The site on this acetyltransferase from Paenibacillus poses a mixed chemical problem. A largely nonpolar helix face lies among glutamates and lysines, next to an exposed strand edge, so a binder has to cover greasy surface while accommodating both charges and backbone hydrogen bonds.

Target: MNPILIDFPTSVETERLVMRMAQQGDGPMMSETINASLDELRAWMSWAQSPHSVEQAELNSRESAIRFLKREKLRFVALEKASGQMAACVGLHHIDWNARAFEIGYWADSRRAGNGYVTEAVAAICGFAFVHLEARRLEIRCDRLNARSRAIPEKLGFRLEGILQQSELSADRTEWRDMCVYAKLKADPSS

Starting minibinder: MTIRIRVSESTADKFKEKYEAFNPDYKVTLRRDKDGNLWAEITSSSSSSDDDDDASSDDDDDDIA

This is the structural model for those sequences.
């Protein structure tokens, strides 16, 4: 079946978060969130090396909505219910619809870090993928040295399948980094 | 830790079944709030730290994730 024909929600709700696909008008919020978080994000994310303008963030938000509808990448913006402010981005990418294998990516607004929002959002995305996408494999890749990112799959019971040594350039492209591969699969009843 | 995720009437049982099948260290309890909304309450069988510094995640080959 063509994945464009698969019906599933464009939003997910948790106790503290409303997580929705990107939409027109998200540019100011996204620009502000990225730019407030640059110092934290710069070490790990290649796209966070310099500030993002409102226009760049608006373009990216509209492209994200298009890719969501095309089933190429399913990004959710996680909004804190209490304030309406952005807490995190969490999404599914590197999607293989035939294998039902998905990679989870995420980043947090550094001003709201330490509240467990990424863990809450990733847990919700896992449930979304199992129920609506018939996921067989969920994967998280993190720089081996990124302890904060690694804590998420470890808390959520992902298995560390391996460390791919020197498999990528660092975020600033000045050195090679080792990448942890975490996966979640259906529990094996014979183990 | 305890995480609560909103579920629909039509998907709640599937959520519990699938989530527990992929997460053997977690239990899902379906709970209705005072307004009638249905929630999947996910609890760990181990008592680990409640808070963490949520941070940037893995690399994304597009710009922002």
């Amino acid at each position: 079946m063509n994945p464009i024909l698969i019906d599933f929600p464009t939003s997910v709700e948790t106790e503290r978060l409303v997580m929705r696909m990107a939409q027109q008008g998200d540019g100011p919020m996204m620009s502000e969130t990225i730019n407030a978080s640059l110092d934290e994000l710069r070490a790990w994310m290649s796209w966070a090396q310099s500030p993002h303008s409102v226009e760049q963030a608006e373009l990216n938000s509209r492209e994200s909505a298009i890719r969501f509808l095309k089933r190429e990448k399913l990004r959710f913006v996680a909004l804190e219910k209490a304030s309406g402010q952005m807490a995190a981005c969490v999404g599914l990418h590197h999607i293989d619809w035939n294998a039902r294998a998905f990679e989870i990516g995420y980043w947090a607004d550094s001003r709201r870090a330490g509240n467990g929002y990424v863990t809450e959002a990733v847990a919700a995305i896992c449930g979304f993928a199992f129920v609506h996408l018939e996921a067989r494999r969920l994967e998280i890749r993190c720089d081996r040295l990124n302890a904060r990112s690694r804590a998420i799959p470890e808390k959520l019971g992902f298995r560390l399948e391996g460390i791919l040594q020197q498999s990528e350039l660092s975020a600033d492209r000045t050195e090679w980094r080792d990448m942890c591969v975490y996966a979640k699969l259906k529990a094996d009843p014979s183990s | 830790m305890t995480i609560r995720i909103r579920v629909s009437e039509s998907t709640a049982d599937k959520f519990k079944e699938k989530y527990e099948a992929f997460n053997p260290d977690y239990k899902v309890t379906l709970r209705r709030d005072k307004d009638g909304n249905l929630w999947a309450e996910i609890t760990s069988s181990s008592s680990s730290s409640d808070d963490d510094d949520d941070a940037s995640s893995d690399d994304d080959d597009d710009d922002i994730a």

Every structure and every effect described here is computed, not measured. At the start, the binder's first strand pairs with the backbone of target Glu13 and Glu15, its helix lies across target Gly127, Phe130 and Val131, and its long acidic tail reaches toward target Trp47 and Tyr106. Each trial mutates the best binder so far, the incumbent, and is compared with it.

Trial 1, Arg4His+Asp60Phe, is expected to bind about as well as the start. On the binder's first strand, His4 keeps the backbone pairing with target Glu15 and trades packing for another hydrogen bond. In the tail, Asp60 hardly reaches the target, whereas Phe60 nestles against target Val90, His93 and Tyr106. Binder Ile64 loses a hydrogen bond to target Arg75, but the contacts do not really explain why so much new packing brings no gain.

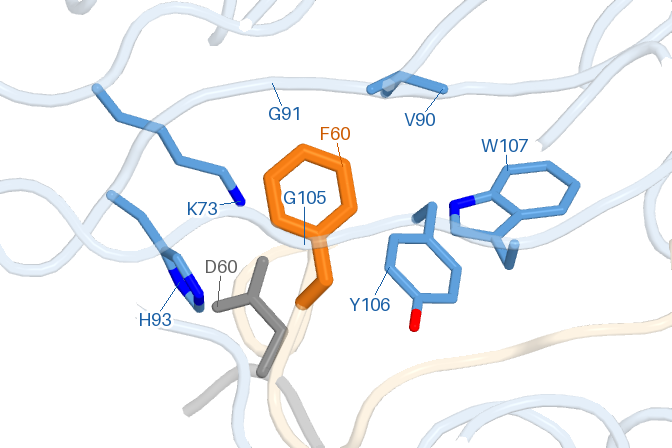
Asp60Phe near target Val90, His93 and Tyr106, with the old side chain gray, the new one orange and target residues blue. The close-ups each come from a single predicted structure, whose polar contacts are dashed; the text follows the consensus of the predictions, so the two can differ.

In trial 2, Phe15Tyr+Asp53Glu is expected to be a weaker binder. Tyr15, in the binder helix, covers target Gly127 and Val131 as Phe15 does, but neighboring Thr11 loses its contact with that valine. In the tail, Glu53 gives up Asp53's packing on target Arg148 and only grazes target Lys155. A hydroxyl may sit poorly on the nonpolar patch, though either mutation could be responsible.

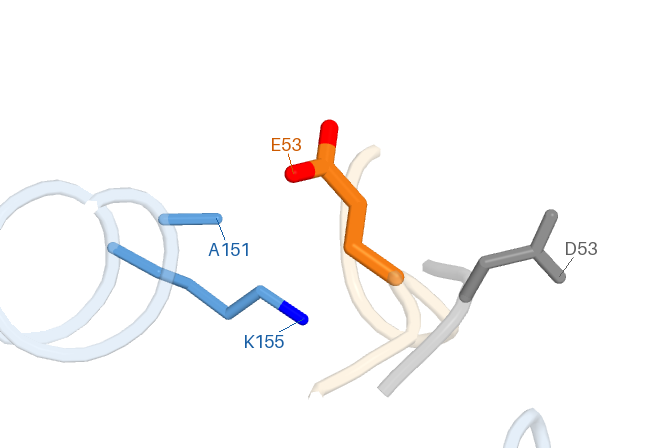
Asp53Glu near target Ala151 and Lys155, with the old binder overlaid on the new pose.

Trial 3 tests Arg6Gln+Lys18Thr, and the prediction is a much weaker binder. No reliable pose emerges, so only the old contacts offer clues. Binder Arg6, on the strand, forms a salt bridge with target Glu13, while Lys18, in the helix, forms one with target Glu134 and leans on target Phe130. Removing both positive charges plausibly costs the binder its hold on these acidic borders.

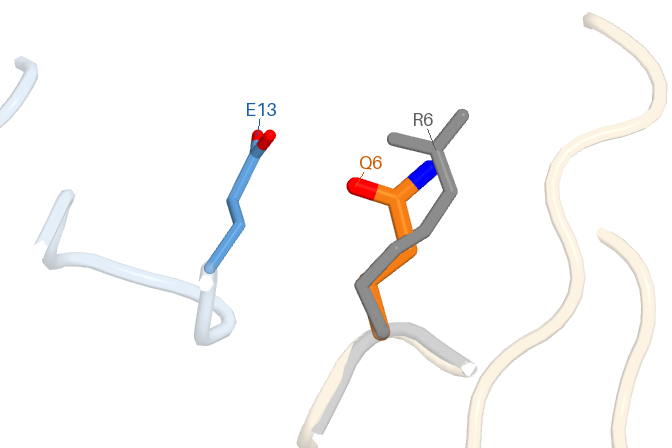
Arg6Gln beside target Glu13.

With Asn23Ser+Tyr26Phe, trial 4 is expected to be a stronger binder. In the loop after the binder helix, Ser23 keeps Asn23's hydrogen bond to target Lys184 with less bulk. On the second strand, Phe26 still rests on target Leu156 but lacks the tyrosine's hydrogen bond to the backbone of target Lys155. Binder Ile5 now also touches target Ala123, and binder Tyr19 reaches target Cys126. The trimmed side chains may let the binder settle closer, though neither can be credited alone. Both join the incumbent.

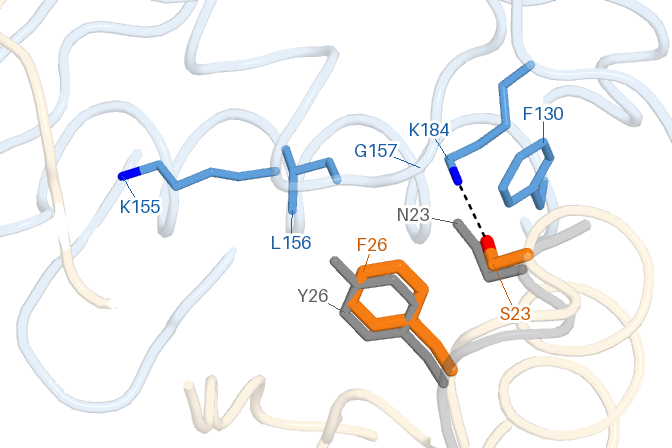
Asn23Ser and Tyr26Phe near target Lys155, Leu156 and Lys184.

Trial 5, Lys18Leu+Phe22Ala, leaves predicted binding essentially unchanged. Leu18 loses the salt bridge to target Glu134 but lies against target Phe130 and Val131, a natural setting for leucine. At the end of the binder helix, Ala22 retains target Phe130 and Lys184 while losing the ring's reach to Arg136, Leu185 and Lys186. Binder Lys14 loses its bridge to Glu134 too, so that charge pairing appears dispensable, at least with leucine adding nonpolar contact.

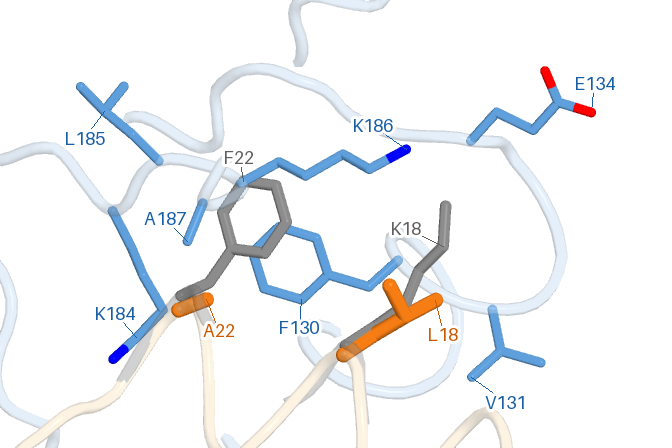
Lys18Leu and Phe22Ala around target Phe130, Val131, Glu134 and Lys184.

Arg6Lys+Asp54Tyr, in trial 6, is expected to be neither a stronger nor a weaker binder. Lys6 preserves the backbone pairing, packing and salt bridge with target Glu13, which suggests that either positive side chain will serve. In the tail, Asp54 pairs with target Arg148, whereas Tyr54 lies against target Glu40, and binder Asp61 finds a salt bridge with target Arg67. The tail seems to swap one set of partners for another.

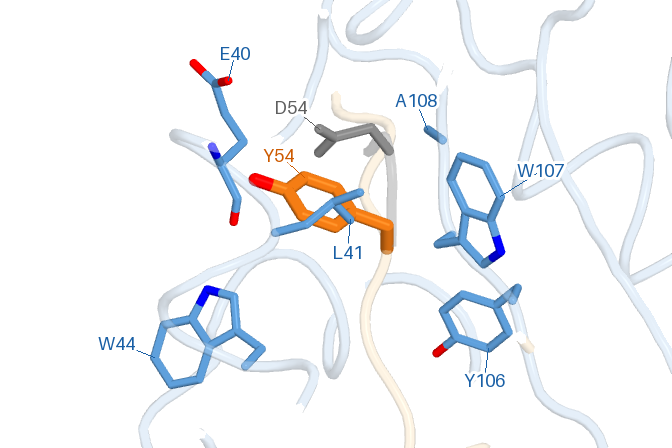
Asp54Tyr near target Glu40, Trp44 and Tyr106, with the old binder overlaid on the new pose.

Trial 7 introduces Tyr19Glu+Asp51Thr and is expected to be a far weaker binder. The variant cannot be placed with confidence. In the incumbent's helix, Tyr19 covers target Cys126, Gly127 and Phe130, while tail residue Asp51 bonds to target Lys155 through its backbone, which threonine could also do. The likelier culprit is therefore the glutamate, since burying a carboxylate on nonpolar surface strips away its water without supplying a partner.

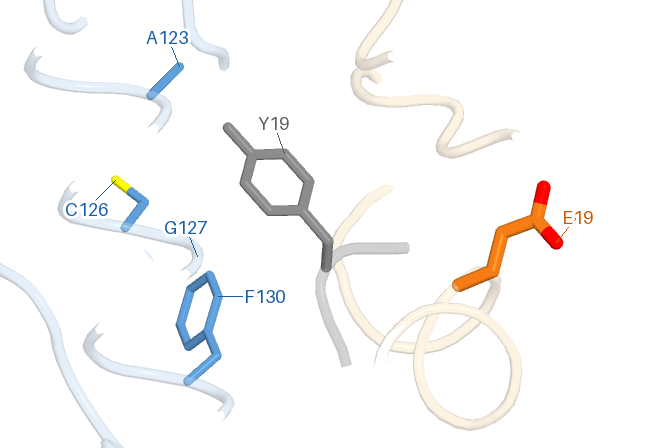
Tyr19Glu near target Cys126, Gly127 and Phe130, with the variant overlaid on the earlier design's pose.

For trial 8, Ile5Thr+Ser23Asp, a weaker binder is expected. Ile5, on the binder strand, packs against target Ala123 and Ala124, whereas Thr5 drops those contacts and hydrogen-bonds to the backbone of target Glu13. Asp23 turns the loop's hydrogen bond with target Lys184 into a salt bridge. These polar gains may fail to repay the lost cover over the alanines, although the aspartate could carry a cost of its own.

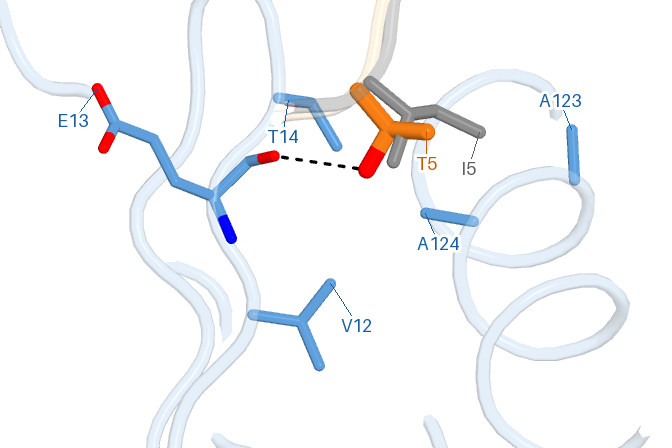
Ile5Thr among target Glu13, Ala123 and Ala124.

Trial 9 combines Arg6Lys+Thr11Leu+Phe22Ala and is expected to match the incumbent. Binder Lys6 again holds target Glu13, and Leu11 takes over Thr11's place on target Val131 without finding further partners. Ala22 again keeps only target Phe130 and Lys184, and binder Tyr19 slips off Phe130. Alanine at 22 has now been tolerated in different combinations, so the ring's broad contacts seem to matter less than their extent suggests.

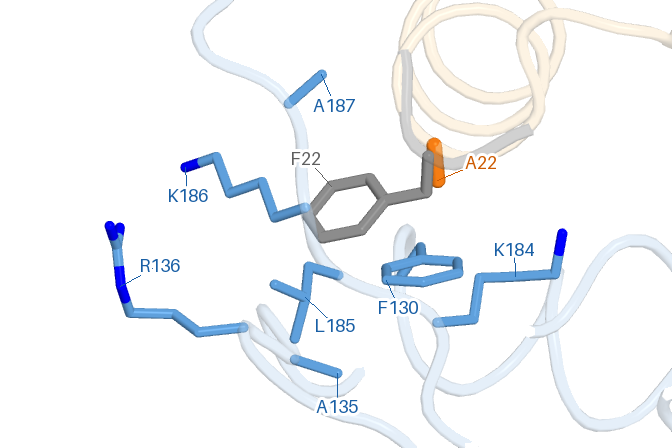
Phe22Ala near target Phe130, Arg136 and Lys184.

In trial 10, Arg6Glu+Phe22Ile is expected to be a much weaker binder. There is no trustworthy pose to inspect. Binder Glu6 would face target Glu13, turning attraction into repulsion, which fits the tolerance of lysine here and the poor showing of the glutamine variant. Losing the ring at 22 is a less convincing cause given the alanine results, but a branched isoleucine might fit badly in the helix or against target Phe130.

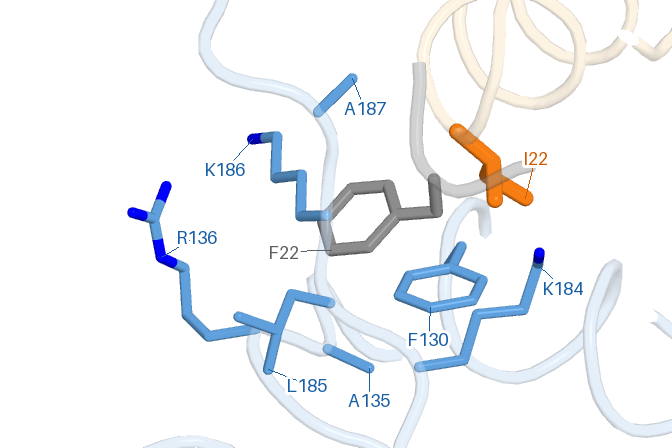
Phe22Ile near target Phe130, Lys184 and Lys186.

Arg6Lys+Thr11Leu+Ala55Tyr, trial 11, is expected to be a comparable binder. Lys6 and Leu11 maintain their contacts with target Glu13 and Val131. In the tail, Ala55 touches target Tyr106 and Ile152, while the bulkier Tyr55 lies against target Ala113 and Arg148 instead. Binder Ile5 loses target Ala123, and the exchanges bring no net advantage.

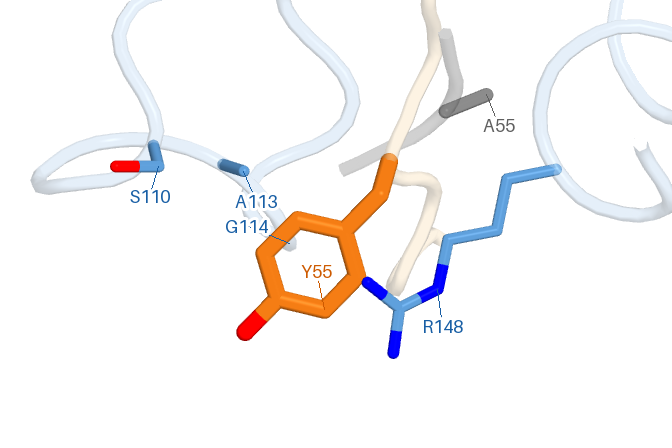
Ala55Tyr near target Ala113 and Arg148, with the old binder overlaid on the new pose.

Trial 12, Glu9Lys+Ala55Tyr+Asp63Arg, is expected to be a stronger binder. Position 9 in the binder helix has no lasting target contact before or after, and Tyr55 loses the alanine's packing without settling elsewhere. Arg63 replaces a backbone hydrogen bond to target Asn60 with a salt bridge to target Glu103. That bridge is the most visible explanation, but making a very acidic binder less negative could also help, and no trial separates these effects. All three mutations are carried forward.

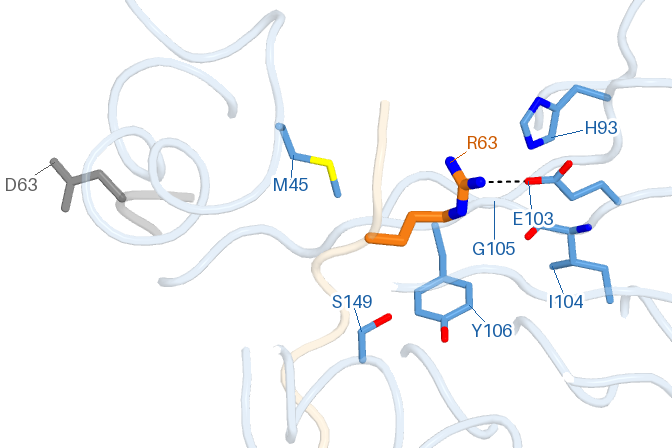
Asp63Arg near target His93, Glu103 and Tyr106, with the old binder overlaid on the new pose.

Trial 13 makes Ile3Asn+Ser56Glu, and a weaker binder is the expected result. Ile3, on the binder strand, spans target Thr119, Glu120 and Ala123, while Asn3 retains only Glu120. Binder Met1 and Ile5 also lose contact with target Thr119 and Ala123, respectively. Tail position 56 has no stable partner either way, which points to loosened nonpolar packing along the strand, though the added charge may contribute.

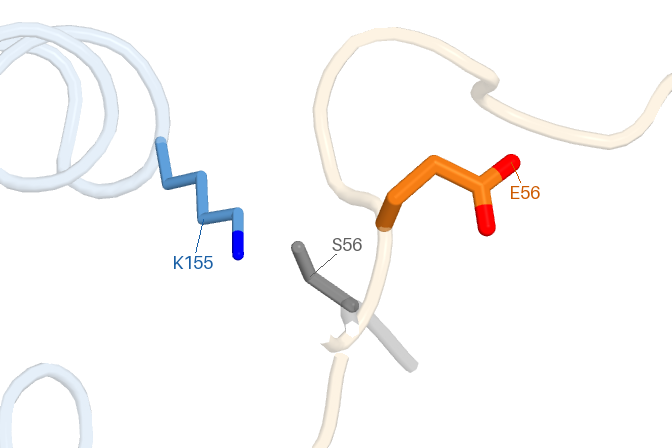
Ser56Glu near target Lys155.

With Asp61Met+Asp62Tyr, trial 14 shows no appreciable change in predicted binding. Asp61 lies against target Tyr106 and Trp107, whereas Met61 lies against target Trp47 and Arg75. Position 62 goes from brushing target Met45 to brushing Arg75. The pose shifts, and once more a nonpolar tail residue finds a new resting place without evident benefit.

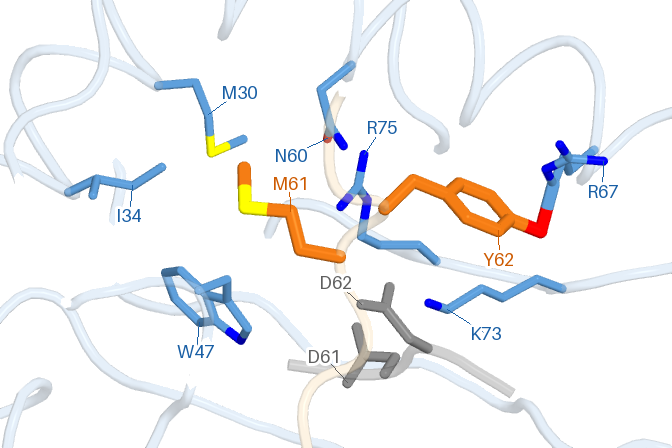
Asp61Met and Asp62Tyr near target Trp47 and Arg75, with the old binder overlaid on the new pose.

Phe22Tyr+Ile64Leu, in trial 15, is expected to be an equally strong binder. Tyr22 keeps the phenylalanine's packing and adds a hydrogen bond to the backbone of target Ala135. That bond may merely replace those the hydroxyl would make with water. In the tail, Ile64 has no persistent contact, and Leu64 only skims target His52 and Asn60.

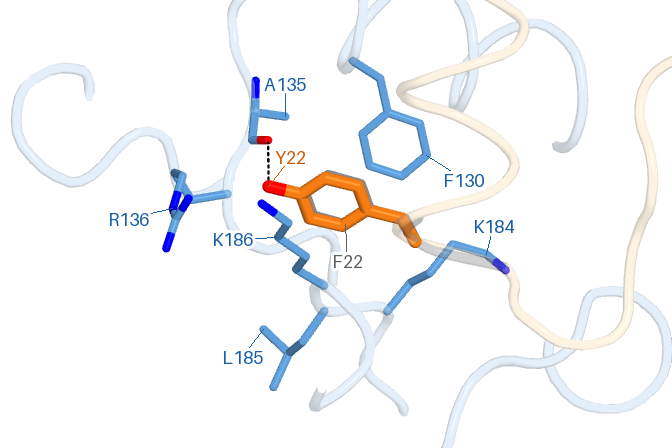
Phe22Tyr among target Phe130, Ala135, Arg136 and Lys184.

Trial 16, Arg4Lys+Asp60Glu+Ile64Met, is expected to bind much like the incumbent. Lys4 loses Arg4's salt bridge to target Glu15 but keeps the backbone pairing, as histidine does, so the main chain seems to be what counts here. Tail positions 60 and 64 have no steady partners beforehand. Glu60 now approaches the like charge of target Glu168, and Met64 lightly touches target Arg67, Lys73 and His93.

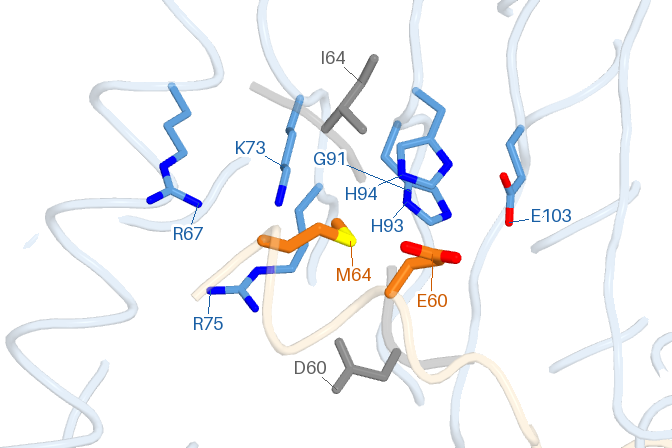
Asp60Glu and Ile64Met near target Lys73, His93 and Glu103, with the old binder overlaid on the new pose.

The overall best is the trial 12 design, Glu9Lys+Asn23Ser+Tyr26Phe+Ala55Tyr+Asp63Arg relative to the start. It is expected to be a stronger binder than the starting design, and its interface is predicted with confidence.

Final sequence: MTIRIRVSKSTADKFKEKYEAFSPDFKVTLRRDKDGNLWAEITSSSSSSDDDDDYSSDDDDDRIA

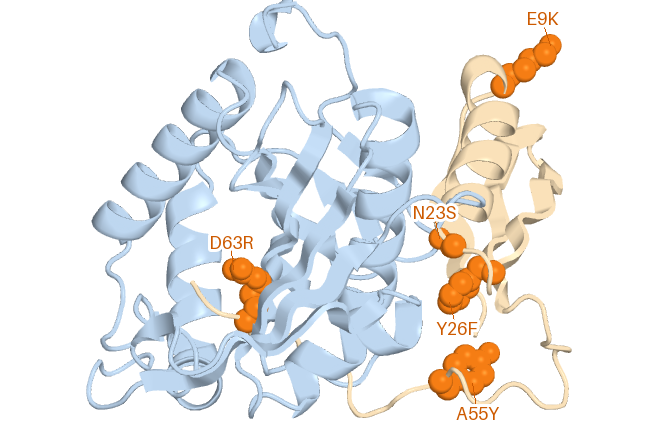
The final complex, with the target pale blue, the binder pale orange and side chains that differ from the start as orange spheres.

The predictions favor a binder that pairs its strand with target Glu13 and Glu15 and keeps the adjoining helix face covered. That means nonpolar side chains such as isoleucine at binder positions 3 and 5, over target Thr119, Ala123 and Ala124, and aromatic rings such as Phe15 and Tyr19 over target Gly127, Phe130 and Val131. Position 6 appears to need arginine or lysine opposite target Glu13. The best design also places Ser23 by target Lys184, Phe26 on target Leu156 and Arg63 by target Glu103, though these changes were only tested in combination.

Binder positions 4, 11, 18 and 22 accept some variation, and extra nonpolar bulk in the tail shows no clear predicted benefit of its own. The changes to avoid, with the caveat that each came alongside another mutation, are polar replacements at 3 and 5, a hydroxyl at 15, a carboxylate at 19 and loss of the positive charge at 6.